Researcher: The target is the Hpt domain-containing protein from Holdemania filiformis.

Target sequence: MTVEQCYKQLGGDYADIIRRMRTDERVIKFLGMLLRDDSFCQLKTALENEDYETAFRASHTLKGVLLNLSLTSQARVISELTEVLRARQANEQIGPLFDQAEMAYRQLTAVIEDLLGKKEQS

Starting minibinder: SREIEELMDAITDSLSKRKNLETMREMMPKVAPLFEEVAELDESDPAAVREIIRKQKELLAKIEALRAQE

Structure prediction before any mutation:
Amino acid sequence: MTVEQCYKQLGGDYADIIRRMRTDERVIKFLGMLLRDDSFCQLKTALENEDYETAFRASHTLKGVLLNLSLTSQARVISELTEVLRARQANEQIGPLFDQAEMAYRQLTAVIEDLLGKKEQS
Amino acid sequence: SREIEELMDAITDSLSKRKNLETMREMMPKVAPLFEEVAELDESDPAAVREIIRKQKELLAKIEALRAQE
């Protein structure tokens, strides 16, 4: 899988990220950083504990990282949840929006792992 | 310019090899605007090139200083 194919599968903006970073090699290094980011795990745990302050901060951080990497479709999914969490209180839309965010995040990590060869390398 | 590319590599390597996510999160908001400035750079303008290089060196030094605190 190429970096361009990775961005296409994720609905990201490859032209934008390569304009800024100039090489696929730099993009690959920053995508590897995204796999180490724990904002999604923090978000999930915070929602399980009804900690809406921590949930908002985690989702806002994840949105920022995704935008910085031009992963715009992924960022849009997280942004919808972030806007509801901004009130820092229970809301009936949090559950459905988190389910969408979790599905998008699982796709994100699976595609990046395939790009990096982590599933198939010995 | 070659120096700009070398400094982009150095910043990328220093930040991407972090095991500690706090340095990445603190510095990414500063790195992203600088990469945007590089993308918009008119490389035929020597003053603009020198200013970008100065900013890259300053940012790299700050990332390296944060690493030393770990």

Modeller: All structures here are computed, so every effect on binding is a prediction, not a measurement.

Researcher: Does pairing R25N with E36V, both in the binder's second helix, favour binding or disfavour it?

Modeller: Neither, the predictions suggest, so the starting sequence remains the working design. Arg25 forms salt bridges with target Asp37 and Asp38; asparagine instead hydrogen-bonds to Asn68 and the backbone of Thr61 and Val65. Val36 gives up glutamate's salt bridges to target Arg19 and Arg20, but also escapes the like-charged Asp16. Gains and losses may cancel.

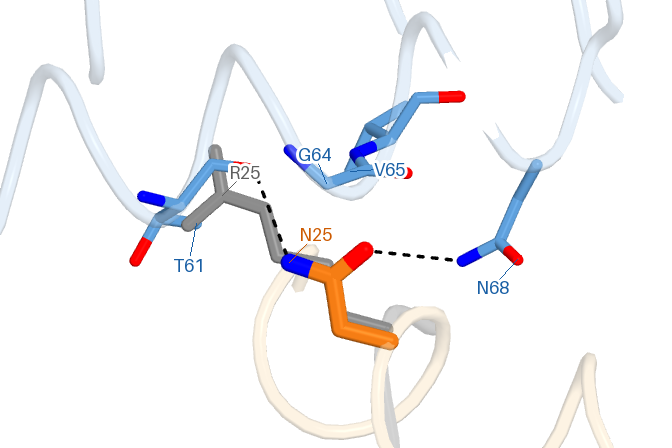
R25N near target Thr61, Val65 and Asn68, with the old binder laid onto the new pose (old side chain gray, new orange, target residues blue). These views use one predicted model apiece and draw its polar contacts as dashes; the discussion ignores those that don't recur across predictions.

Researcher: Is T12A, in the first helix, affinity-enhancing, affinity-reducing or neutral?

Modeller: Neutral in prediction, and not kept. Threonine rests against target Arg26, Lys29 and Phe30, while alanine reaches only Phe30. The other contacts seem dispensable.

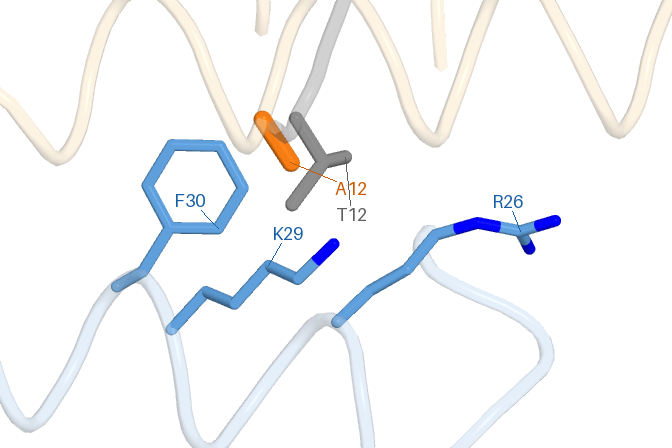
T12A beside target Arg26, Lys29 and Phe30.

Researcher: Is it true that A32H, in the second helix, would leave binding unaffected?

Modeller: Yes, predicted binding is essentially unchanged, so alanine stays. It only grazes target Asn68, whereas histidine hydrogen-bonds to Arg20 and the Asn68 backbone. The cost of stripping water from these polar groups may offset the new bonds.

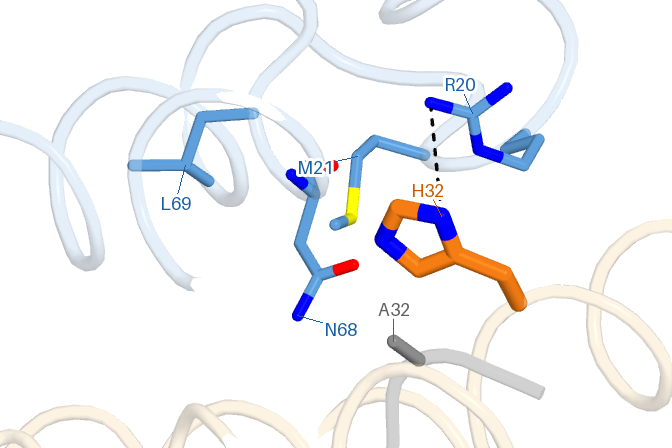
A32H with target Arg20, Met21, Asn68 and Leu69.

Researcher: Good or bad for binding: L21F, in the same helix?

Modeller: Good, by prediction, and it enters the working design. Leucine lies against target Arg36 and Asp37, yet phenylalanine only brushes Asp37 and Asp38. The contacts don't explain the gain.

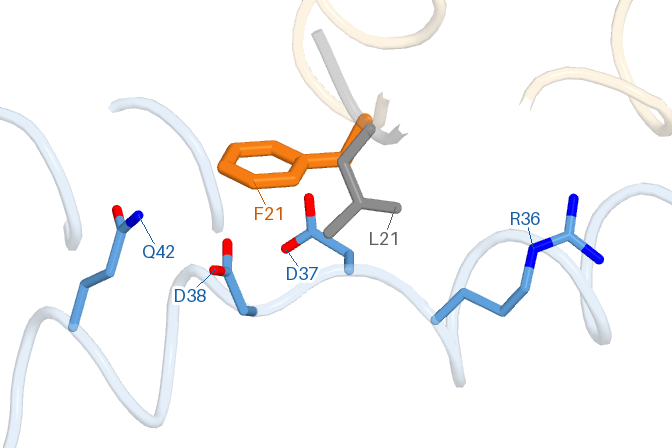
L21F near target Arg36, Asp37 and Asp38.

Researcher: Is a variant with first-helix E5A plus E36V going to bind worse?

Modeller: Yes, far worse in prediction, with no reliable placement on the target. The swaps remove Glu5's salt bridges to target Arg22 and Arg26, and Glu36's to Arg19. E36V was tolerated alongside R25N, so suspicion falls on E5A, though this trial doesn't isolate it.

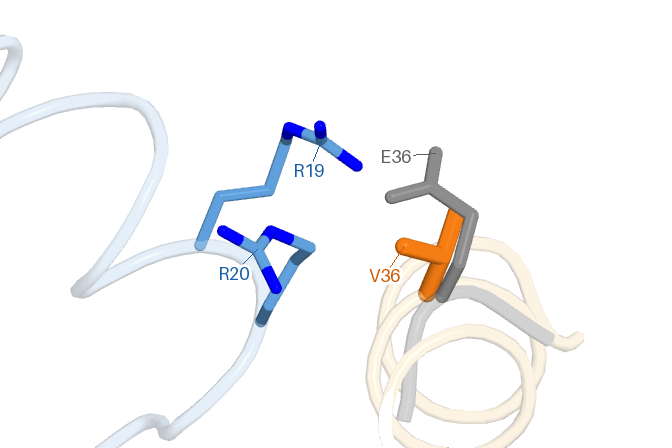
E36V by target Arg19 and Arg20, with the variant laid onto the earlier design's pose.

Researcher: Does A39N, late in the second helix, favour binding or disfavour it?

Modeller: It strongly disfavours predicted binding. Alanine nestles against target Arg19, while asparagine hardly reaches Arg19 or Arg22. Binder Val38 also loses its backbone hydrogen bond to target Arg22, suggesting that this spot has little room for a larger side chain.

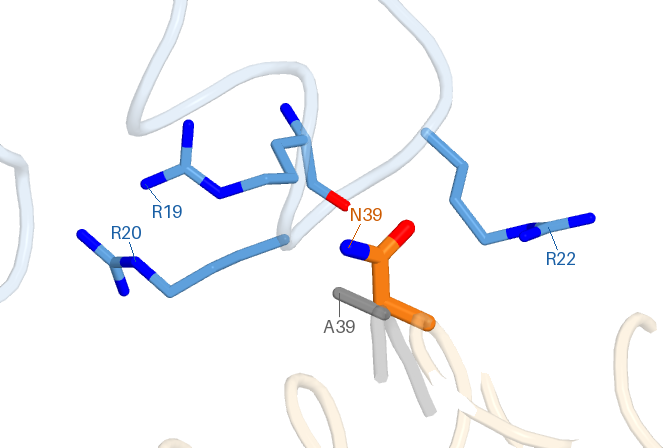
A39N beside target Arg19, Arg20 and Arg22.

Researcher: How would you classify D13W in the first helix with F21N and F35Y in the second?

Modeller: Sharply affinity-reducing, as modelled, and no dependable pose emerges. Asp13 had paired with target Lys29, which tryptophan cannot do by charge. Phe21 had little contact, while Phe35 sat against target Arg20, Met21 and Phe30. No single swap can be blamed.

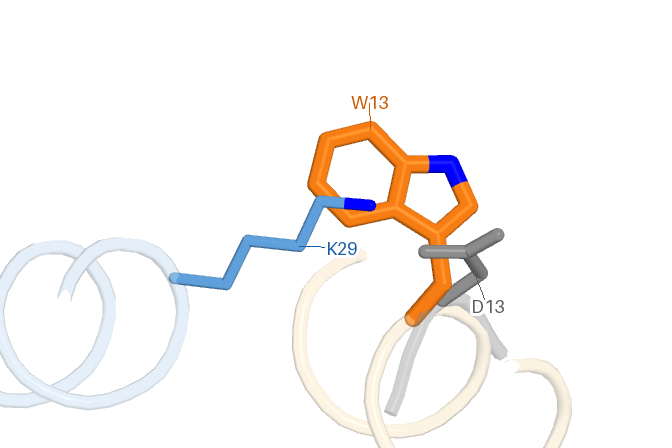
D13W near target Lys29, with the variant laid onto the earlier design's pose.

Researcher: Would R18H, in the loop after the first helix, with F21K and A32M leave binding unaffected?

Modeller: No, predicted binding rises, and all three join the working design. His18 preserves a backbone hydrogen bond to target Arg36. Lys21 settles against target Asp38, a plausible neighbour for a positive charge. Met32 extends alanine's contact with target Asn68 to the hydrophobic Met21 and Phe30. Any of them could contribute.

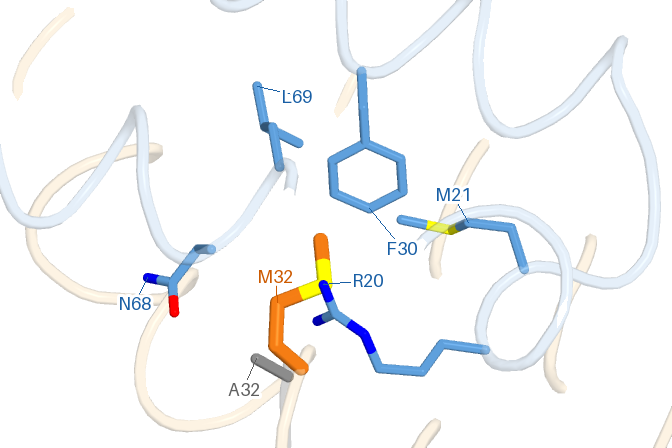
A32M among target Met21, Phe30 and Asn68.

Researcher: Is R25W good or bad for binding?

Modeller: Bad, the modelling says. Arginine bridges to target Asp37 and Asp38 and hydrogen-bonds to Ser39 and Gln42. Tryptophan offers a hydrogen bond to Asp37 and packing against Val65. Unlike the earlier asparagine, it probably replaces too little of the polar network.

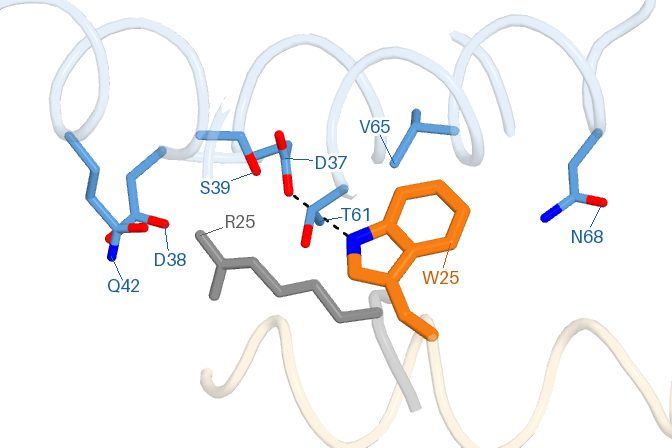
R25W near target Asp37, Asp38, Ser39 and Val65.

Researcher: Is F35L going to bind worse?

Modeller: Yes, it is predicted to. Phenylalanine covers target Met21 and Phe30, but leucine reaches only Met21. Hydrophobic character alone seems insufficient without the ring's reach.

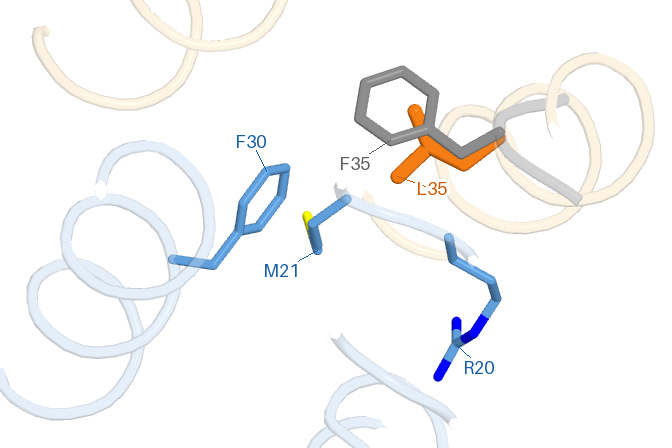
F35L facing target Arg20, Met21 and Phe30.

Researcher: Does F35Y alone favour binding or disfavour it?

Modeller: It disfavours computed binding. Tyrosine keeps both of those contacts and adds target Arg20, but binder Val31 loses touch with target Phe30. The hydroxyl may fit poorly in this hydrophobic patch and disturb nearby packing.

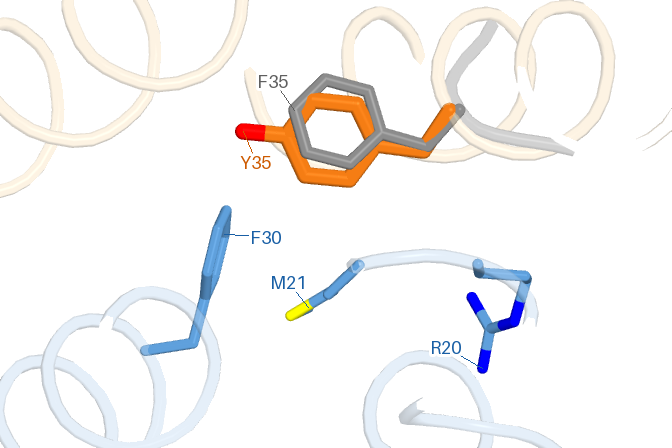
F35Y facing target Arg20, Met21 and Phe30.

Researcher: Is the loop swap H18I enhancing, reducing or neutral?

Modeller: Predicted to be affinity-enhancing, and the working design takes it. Both residues make the same backbone hydrogen bond to target Arg36, while binder Met28 gains contact with target Met33. The benefit may be indirect, through how the loop sets the helices.

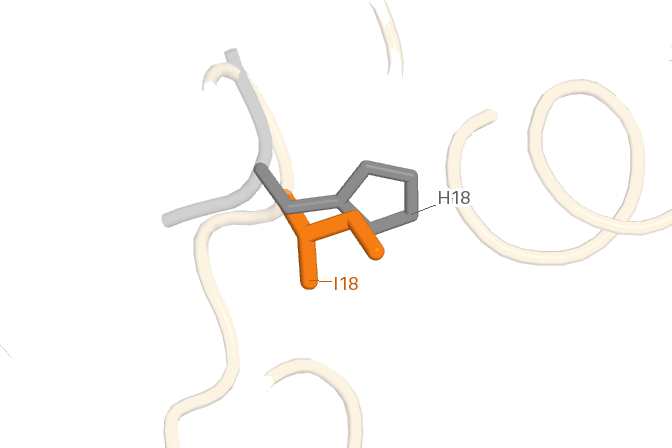
H18I, with no target residue close enough to be drawn.

Researcher: Is it true that M24F with V38G, both in the second helix, would make no difference?

Modeller: No, modelled binding drops. Position 24 still touches target Met33, and position 38 keeps its backbone bond to Arg22. The losses lie elsewhere: binder Asp13, Ile18 and Met28 part from target Lys29, Arg36 and Met33, respectively. A rigid ring or a helix-loosening glycine could be responsible.

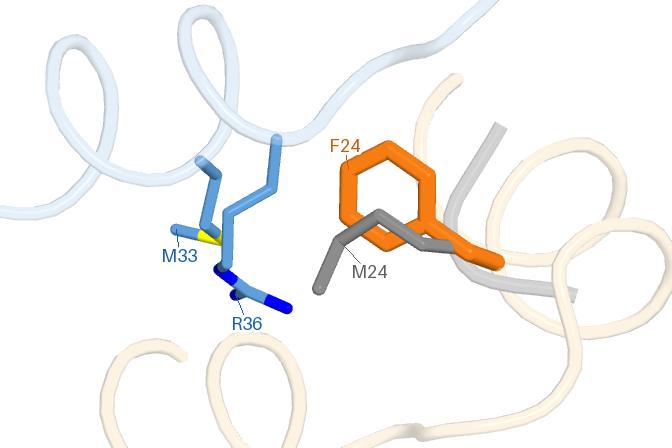
M24F beside target Met33 and Arg36.

Researcher: Good or bad: D9A in the first helix with M28L in the second?

Modeller: Bad for predicted binding. Ala9 cannot keep aspartate's salt bridge to target Arg26. Leu28 stays on target Phe30 but trades Met33 for Val65, and binder Val38 loses its backbone bond to target Arg22. Either swap might account for the decline.

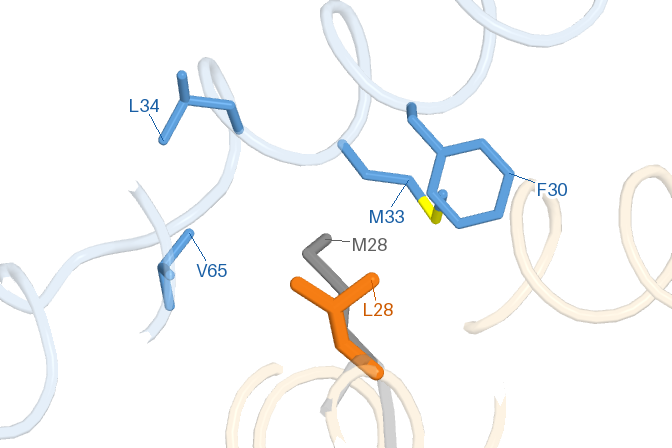
M28L among target Phe30, Met33 and Val65.

Researcher: Will D9W, M32T and F35W together bind worse?

Modeller: Yes, much worse as computed, and the binder shifts position. Trp9 leans on target Arg26 and Lys29 without a salt bridge. Thr32 moves to target Thr61 and Gly64, and Trp35 to Val65 and Asn68 while retaining Phe30. Both leave Met21, and binder Glu5 loses target Arg26. Together the swaps appear to spoil the original fit.

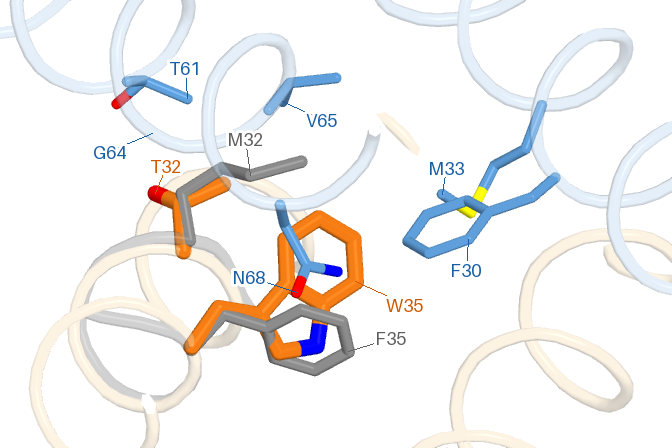
F35W and M32T near target Phe30, Thr61, Val65 and Asn68, with the old binder laid onto the new pose.

Researcher: Does F35D favour binding or disfavour it?

Modeller: It heavily disfavours it in the predictions. Aspartate loses target Phe30 and scarcely meets Arg20 or Met21, while binder Arg25 loses its bonds to target Asp37 and Ser39. A short, charged side chain presumably leaves the hydrophobic patch uncovered.

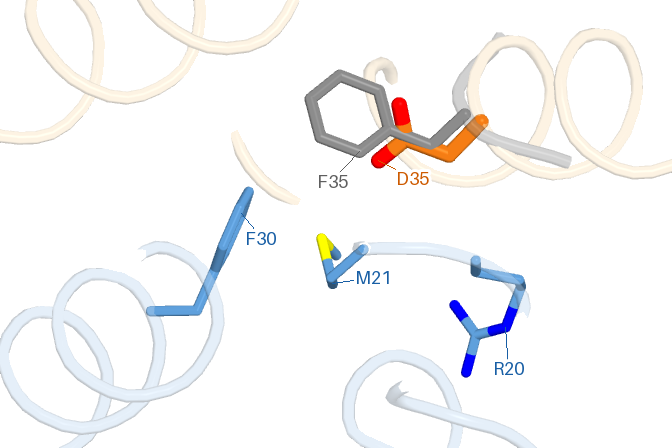
F35D facing target Arg20, Met21 and Phe30.

Researcher: How do you classify P29S in the second helix with P46E in the third?

Modeller: Affinity-enhancing in prediction, and both enter the working design. Position 29 only skims target Asn68 before and after, and position 46 has no lasting target contact. Binder Arg25 even loses its bond to target Ser39. Replacing prolines may help the helices form, but the contacts give no explanation.

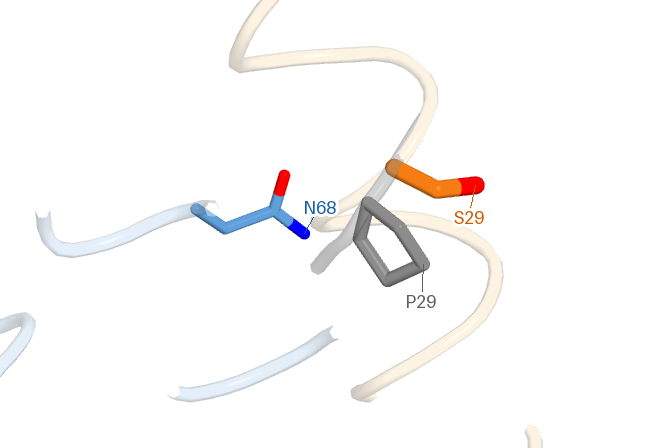
P29S near target Asn68.

Researcher: Would M32Y with E43Y, in the loop after the second helix, leave binding unaffected?

Modeller: Yes, essentially, as modelled, so neither is kept. Tyr32 retains methionine's contacts and adds target Leu69. Tyr43 replaces a salt bridge to target Arg22 with a hydrogen bond. Either both are tolerated or their effects cancel.

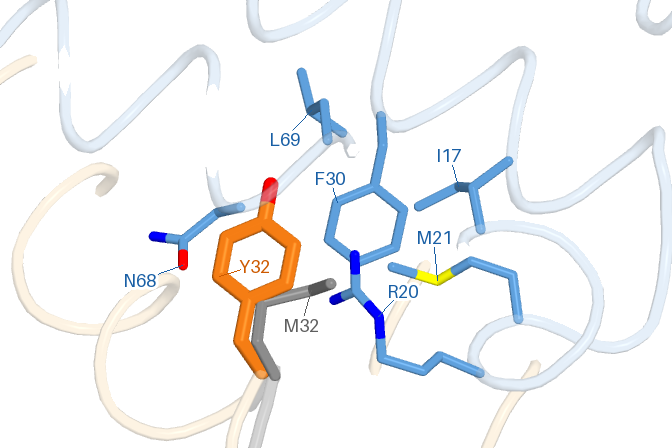
M32Y among target Met21, Phe30, Asn68 and Leu69.

Researcher: Good or bad: first-helix S16T with K21L and A39M?

Modeller: Very bad, by prediction. Thr16 keeps serine's contacts with target Met33 and Arg36, adding Lys29 and Phe30. Leu21 leaves target Asp38 for Asp37, Thr61 and Val65. Met39 still touches target Arg19, but binder Val38 loses its backbone bond to target Arg22, as with A39N. That hints at crowding, without isolating the cause.

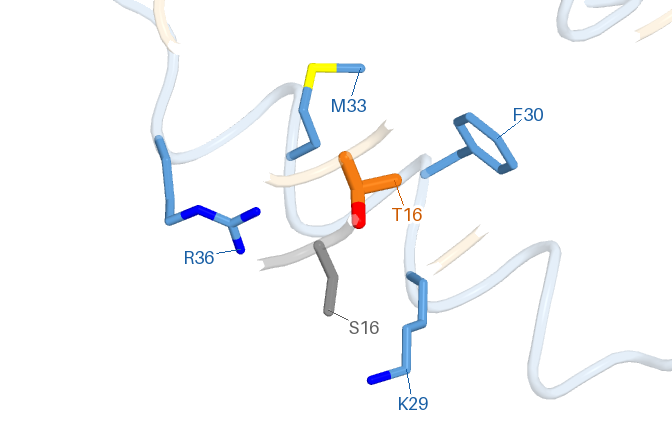
S16T beside target Lys29, Phe30, Met33 and Arg36.

Researcher: Which design comes out best overall?

Modeller: The one carrying R18I, L21K, P29S, A32M and P46E. It is predicted to bind far better than the start, with a confidently modelled interface.

Its sequence: SREIEELMDAITDSLSKIKNKETMREMMSKVMPLFEEVAELDESDEAAVREIIRKQKELLAKIEALRAQE

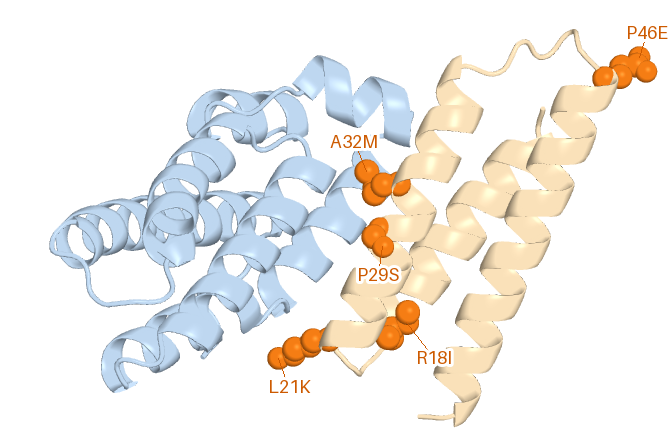
The final complex, with the target pale blue, the binder pale orange and side chains that differ from the start as orange spheres.

Researcher: What does this target want from a binder?

Modeller: The predictions favour a hydrophobic centre flanked by complementary charges. Binder Phe35 and Met32 cover target Met21 and Phe30, while Leu15, Met24 and Met28 gather around Met33. Position 35 has the clearest preference, with phenylalanine beating leucine, tyrosine and aspartate.

On one flank, binder Glu5, Asp9 and Asp13 meet target Arg22, Arg26 and Lys29; variants lacking any of them fare worse, though always with other swaps present. On the other, binder Arg25 and Lys21 face the target's Asp37 and Asp38 patch, where tryptophan at 25 is a poor substitute.

The predictions also favour isoleucine over histidine at binder position 18, replacing the prolines at 29 and 46 together, and keeping position 39 small, with Val38's backbone bond to target Arg22 intact. They argue against adding bulk merely to gain contacts, since extra contacts repeatedly bring no predicted benefit.